The starting design was a minibinder of 63 residues, placed against the preprotein translocase subunit SecB, a bacterial chaperone that keeps newly made proteins unfolded for export. It laid its first helix, its third helix and the loop after the first helix across the target, mostly over strands and a neighboring loop. All of this is computed, not measured: the poses are predicted, and each change in binding reflects how favorably a structure prediction model rated that variant's interface. Whether any of these proteins binds in reality is unknown.

Target, SecB: MELNKQILQTFVREAHVRDFESHSEEPTVMHRIDYEKSQEDPHLFEFKLTFMFGHFGTQVDGVIESTLLIQADSEIDILQEIKANEIMFALPLYAKASALVTKLSEDRGQFPIIVPIEIWLEQ
Binder, starting design: SAEAEEAYRALKRILKANPVGRFSEEEVEELKEILRRLEADPDIDKNPDLKFAAQFIKFQLGQ

This is the structural model for those sequences.
Amino acid sequence: MELNKQILQTFVREAHVRDFESHSEEPTVMHRIDYEKSQEDPHLFEFKLTFMFGHFGTQVDGVIESTLLIQADSEIDILQEIKANEIMFALPLYAKASALVTKLSEDRGQFPIIVPIEIWLEQ
Amino acid sequence: SAEAEEAYRALKRILKANPVGRFSEEEVEELKEILRRLEADPDIDKNPDLKFAAQFIKFQLGQ
């Protein structure tokens, strides 16, 4: 079975920045991705990443939403492929979260915080 | 406190077990109980990890 996906849009629904008081040398990260099928089109899926990241004195909290067009033979096949390949569907959202953390941290200290994609996978 | 740390570990288990997907109604109720246990600790502000966890649950549940 072959599955083709196309990202139609991605946007930041919420973003918050605050001081982070941890002394840990490691980042503190929590996140969750939800997804559901659009009621208007069986090939449209709405993904939502909720995340919190804290490191180097800065905490960034965010909600990122993405609409994907996913083409396959049936809706059941699409849901099964998402479940079987969750990381592949999550990576674009994690990349956006990393970029958001860098963007929002860049003027709060000595350097922008760079968040490797692996940080989201190590939960 | 020991109760707050147990609540933190329960949260980590929930997030690790189902990293992608909507929380079930049962999981949502469990998250609310975890939050209550975390916030009951009068010293929560002295433990950044516990404070972070409480903030995440509130953020996730739309509080």

In the starting pose, the third helix supplied most of the nonpolar contact. Its F52 sat among the target's F20, T28, V29, M30, M52, F53 and Q59, while F56 and F59 continued along the strands over M30, H31, T50, M52 and V63. On the first helix, Y8, L11 and L15 all met the target's M30. The loop worked differently: the backbones of N18 and G21 hydrogen-bonded to R32, G21 also paired backbone to backbone with I33, and R22 formed a salt bridge with E36.

The first mutant carried P48→S, at the start of the binder's third helix. Its predicted effect was negative, so the starting design remained the running best. P48 had rested against the target's E21 and S22. S48 touched F20 instead, and its side chain hydrogen-bonded to the backbone of E21. The new hydrogen bond apparently did not repay the loss of proline's larger nonpolar surface.

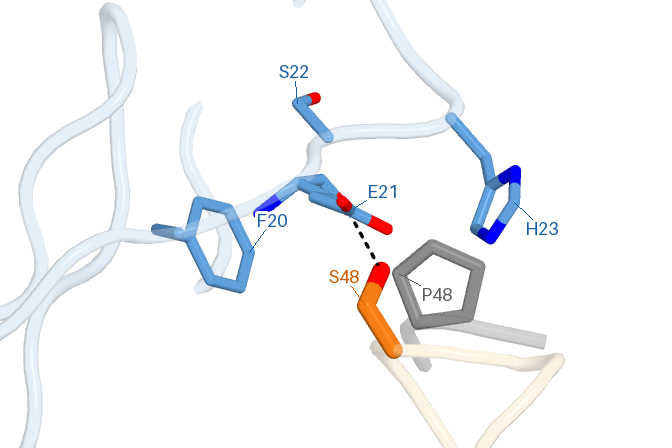
Close-up of P48→S, with the old side chain in gray, the new one in orange and the target's F20, E21, S22 and H23 in blue. In every panel, a dashed line is a polar contact in that particular model; the text follows the consensus of the predictions, so the two can differ.

The next mutant had L15→E, on the first helix. Predicted binding was much weaker, and the mutation was dropped. L15 had packed against the target's M30 and Q123. With E15 the model could not place the complex with confidence, so there were no new contacts to read. A likely reason is that a negative charge was poorly suited to a spot where leucine had met the nonpolar side chain of M30.

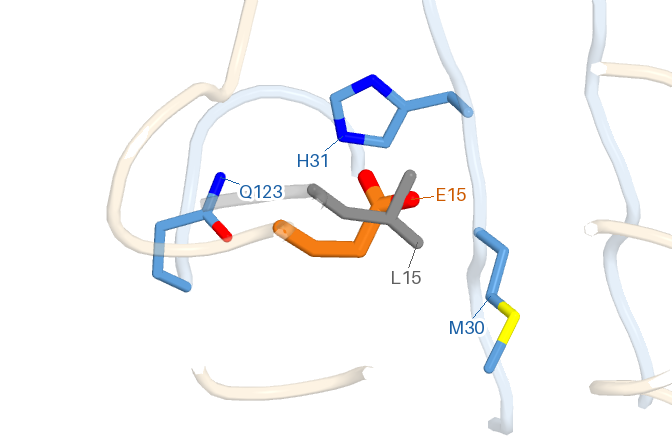
Close-up of L15→E beside the target's M30, H31 and Q123.

L15→I was tested at the same position, again on the starting design. This mutation too was expected to reduce affinity greatly, and it was not kept. Once more the predicted complex was too uncertain to show what replaced leucine's contacts with M30 and Q123. Isoleucine is as nonpolar as leucine, so polarity cannot be the cause; its different, branched shape may be, though no contact confirms it.

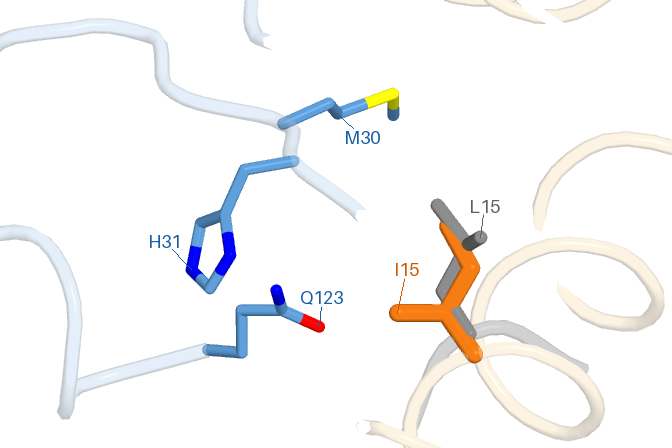
Close-up of L15→I beside the target's M30, H31 and Q123.

In the following mutant, Q55→E changed the middle of the third helix. Computed binding went up by a large margin, and this mutant became the running best. Q55 had packed on the target's M52 and hydrogen-bonded to Q59. E55 kept the contact with M52 but exchanged the hydrogen bond for a salt bridge with R18. The attraction between opposite charges plausibly accounts for much of the gain. Elsewhere, the binder's R22 now touched Y35, and its last residue, Q63, hydrogen-bonded to E14 and, through its backbone, to K48 of the target.

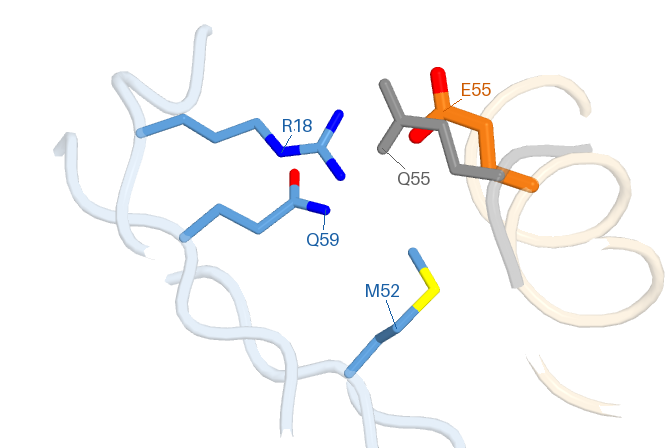
Close-up of Q55→E with the target's R18, M52 and Q59.

D49→I came next, near the start of the third helix. It was computed to be unfavorable, and the running best kept D49. The aspartate had only grazed the target's T28, and I49 did little more, grazing S22 and T28. The mutation thus gave up a charged, polar side chain without burying a nonpolar one in return, which may explain the drop. P48 gained contact with E21, but R22 lost Y35, F59 lost H16, and Q63 lost its hydrogen bond to E14.

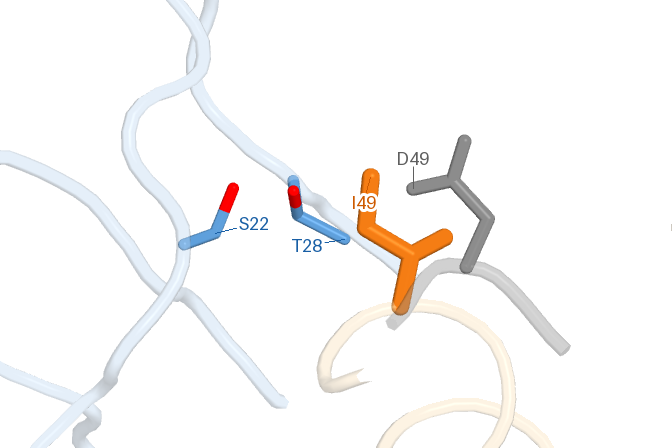
Close-up of D49→I with the target's S22 and T28.

The next mutation, V20→L, lay in the loop after the first helix. Predicted binding was weaker, and valine stayed. Both side chains packed on the same target residues, I33, Y35 and E86, so the direct contacts do not explain the result. The differences lay nearby: P19 lost its backbone pairing with I33, L15 its contact with M30, and R22 its contact with Y35. Perhaps the longer leucine fitted only by disturbing the loop.

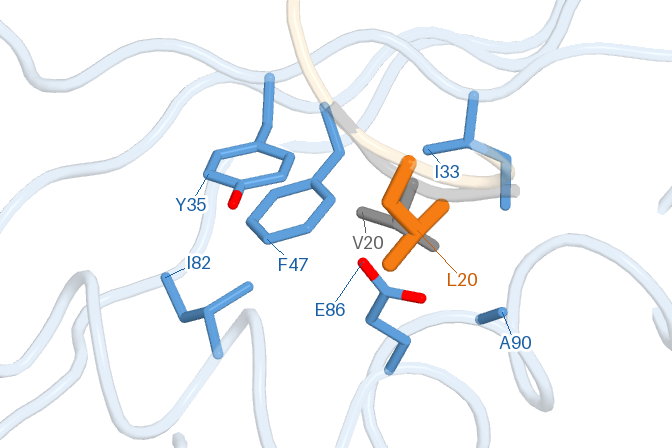
Close-up of V20→L with the target's I33, Y35, F47, I82, E86 and A90.

F52→Y then altered the residue at the heart of the third helix's contact. The predicted effect was strongly negative, and F52 was retained. Phenylalanine had been surrounded by F20, T28, V29, M30, M52, F53 and Q59 of the target. For Y52 the model reached no dependable arrangement. Tyrosine keeps the aromatic ring but adds a polar hydroxyl, probably a poor match for such largely nonpolar surroundings.

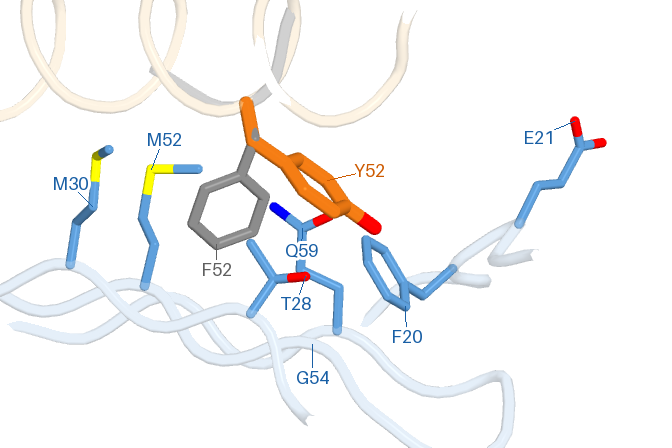
Close-up of F52→Y, laid onto the earlier design's pose, with the target's F20, E21, T28, M30, M52, G54 and Q59.

Another mutant replaced an aromatic residue with a charged one, F59→R, toward the end of the third helix. It was expected to reduce affinity, and was not carried forward. F59 had packed on H16, T50, M52, D61, G62 and V63 of the target. R59 formed a salt bridge with E14 but made none of those packing contacts. One ionic contact seemingly could not make up for the lost nonpolar surface. Changes elsewhere were mixed: K12 gained a hydrogen bond to the backbone of V29, while Q63 lost its own to E14.

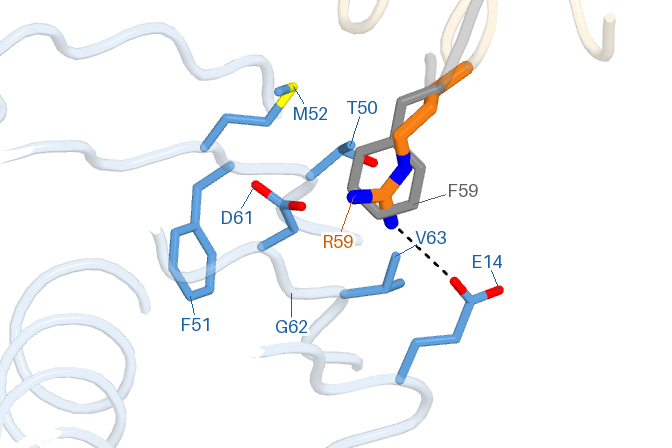
Close-up of F59→R with the target's E14, T50, F51, M52, D61, G62 and V63.

Y8→A trimmed a side chain on the first helix. Computed binding went down sharply, and the tyrosine was kept. Y8 had packed on the target's M30, whereas A8 had no lasting contact with the target at all. The simplest inference is that alanine was too small to reach it. The effect also showed at the far end of the binder, where Q63 lost its contacts with E14, K48 and V63.

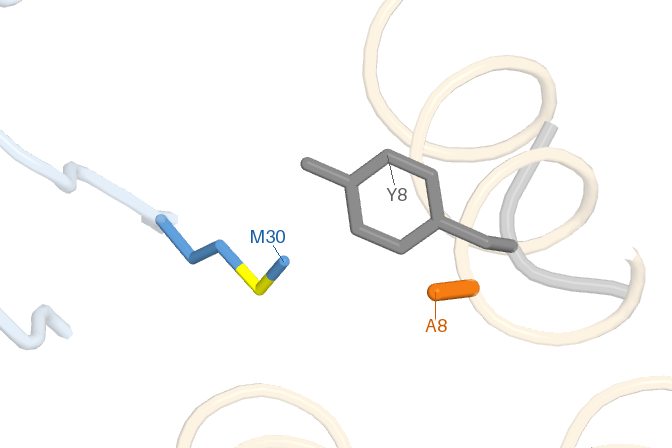
Close-up of Y8→A with the target's M30.

Position 52 was changed again, this time by F52→M. Predicted binding was stronger, and this mutant, which also carried E55, became the running best. M52 of the binder still packed on F20, T28, M30, M52, F53 and Q59 of the target, giving up only V29. Methionine is nonpolar and flexible, which may have let it fill the same space without a rigid ring. K12 gained contact with M30 and hydrogen bonds to Q123 and the backbone of V29, while L15 lost its packing on M30 and Q123.

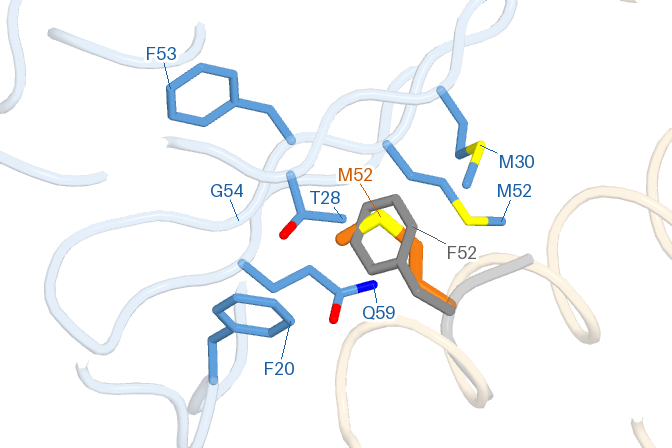
Close-up of F52→M with the target's F20, T28, M30, M52, F53, G54 and Q59.

V20→L was then repeated in this new background. The mutation was computed to be highly unfavorable, so V20 stayed. Again leucine touched the same I33, Y35 and E86 as valine had. The visible losses were elsewhere: K12 no longer hydrogen-bonded to Q123, and F56 and Q60 no longer packed on R32. Leucine's extra bulk remains a possible cause, but the contacts do not settle it.

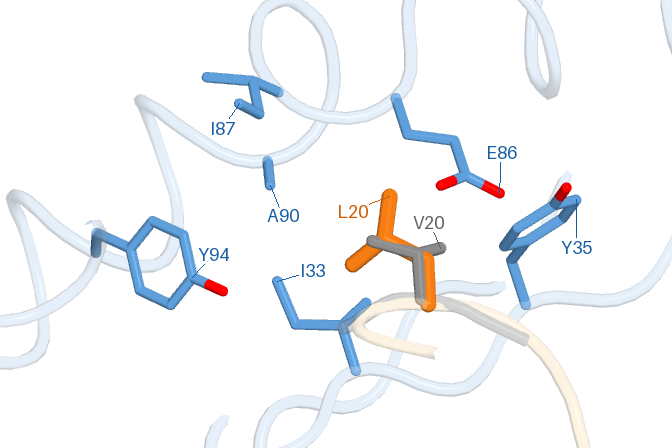
Close-up of V20→L in the newer background, with the target's I33, Y35, E86, I87, A90 and Y94.

The next mutant bore F56→Y, in the third helix. Predicted binding was far weaker, and the phenylalanine remained. F56 had packed on the target's M30, H31, R32, T50 and M52. With Y56 the predicted complex was no longer trustworthy, so its contacts could not be compared. As the ring itself was preserved, the added polar hydroxyl is the likeliest source of trouble.

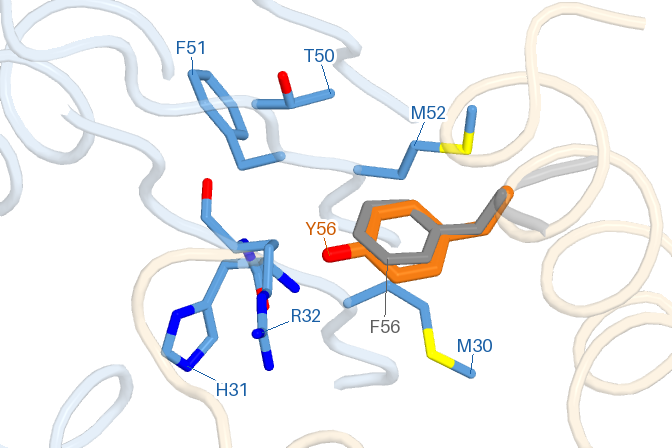
Close-up of F56→Y, laid onto the earlier design's pose, with the target's M30, H31, R32, T50, F51 and M52.

F59→M revisited the position where arginine had been tried. Computed binding was essentially unchanged, and the running best kept F59. Phenylalanine now packed on T50 and V63; M59 held T50 and exchanged V63 for M52. Both side chains are sizable and nonpolar, which probably explains why one could stand in for the other.

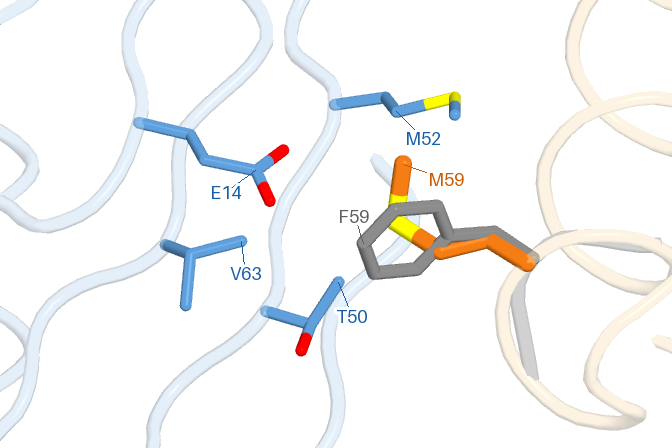
Close-up of F59→M with the target's E14, T50, M52 and V63.

M52→V tested a shorter side chain at the binder's position 52. Its predicted effect was strongly negative, and methionine stayed. M52 had packed among F20, T28, M30, M52, F53 and Q59 of the target; the model offered no reliable pose with V52. Valine is nonpolar too, so its smaller size is the more plausible problem, leaving it unable to fill the space.

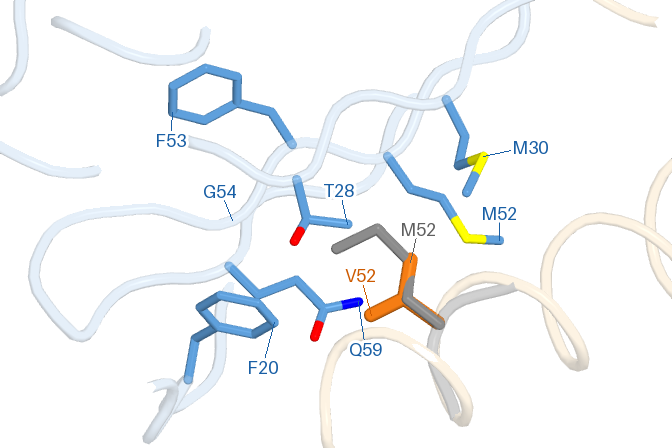
Close-up of M52→V with the target's F20, T28, M30, M52, F53, G54 and Q59.

L15→Q returned to the first helix. It was expected to enhance affinity, and this mutant became the running best. In this background L15 had only skimmed M30, H31 and R32. Q15 packed on M30, H31 and Q123, and its side chain hydrogen-bonded to H31 and to the backbones of V29, H31 and Q123. An uncharged polar side chain could presumably use bonding partners that leucine could not. P19 also gained contact with H31, while K12 lost its packing on M30.

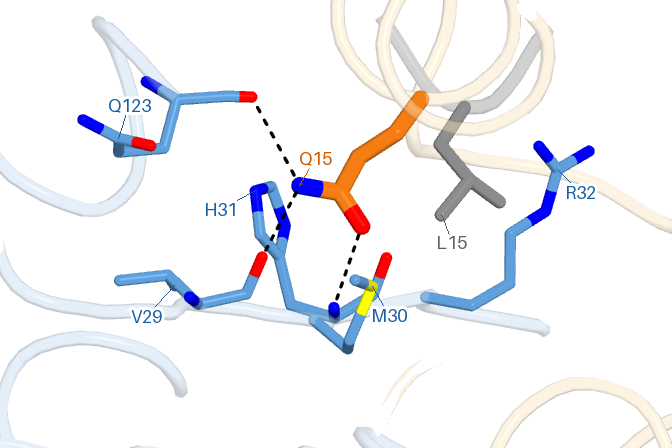
Close-up of L15→Q with the target's V29, M30, H31, R32 and Q123.

F23→W enlarged an aromatic side chain in the loop. The predicted effect was neutral, so F23 was kept. Both residues packed on the target's R32. The wider ring system brought no further contact, consistent with the lack of change.

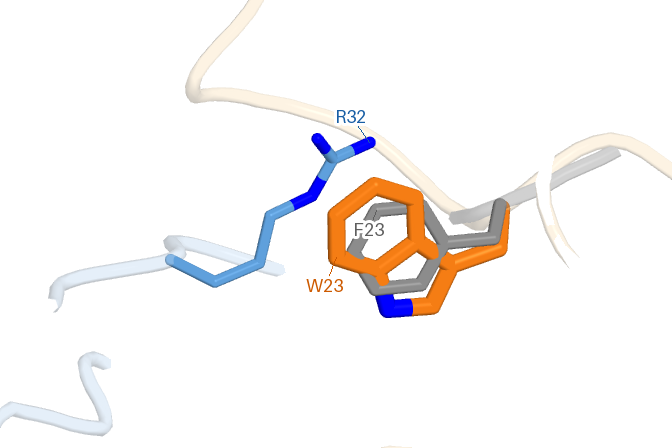
Close-up of F23→W with the target's R32.

The overall best was therefore the L15→Q mutant, which combined Q15, M52 and E55. Its binding was predicted to be far stronger than the starting design's, with a confidently modeled interface.

Final design: SAEAEEAYRALKRIQKANPVGRFSEEEVEELKEILRRLEADPDIDKNPDLKMAAEFIKFQLGQ

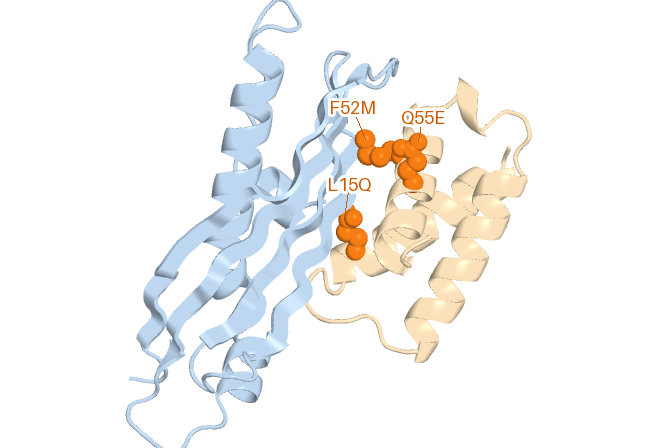
The whole final complex, with the target in pale blue, the binder in pale orange and the side chains that differ from the start as orange spheres.

What the predictions favor for this face of SecB is a nonpolar third helix with one well-placed negative charge. Position 52 of the binder, facing F20, M30, M52 and F53, favored methionine; phenylalanine served less well, and tyrosine and valine fared badly. Position 56 favored phenylalanine over tyrosine. Position 59 accepted phenylalanine or methionine, but arginine was weaker even with a salt bridge to E14. At position 55, glutamate opposite R18 was much preferred to glutamine.

On the first helix, Y8 was worth keeping for its contact with M30. Position 15 favored glutamine, which could hydrogen-bond along the strand edge and to Q123. Glutamate and isoleucine did poorly there, but they were tried before positions 52 and 55 had changed, so the comparison is not a clean one.

In the loop, valine at position 20 outdid leucine in both backgrounds, and position 23 took phenylalanine or tryptophan equally. The backbone bonds of N18, P19 and G21 to R32 and I33, and the salt bridges from R22 to D34 and E36, also belonged to the final interface, although no mutation tested them directly. At the start of the third helix, P48 and D49 were preferred to serine and isoleucine. The choices to avoid, on this evidence, are a hydroxyl added to the buried rings at 52 and 56, a side chain too short to fill its space at 8 or 52, and a charge that replaces nonpolar packing at 59.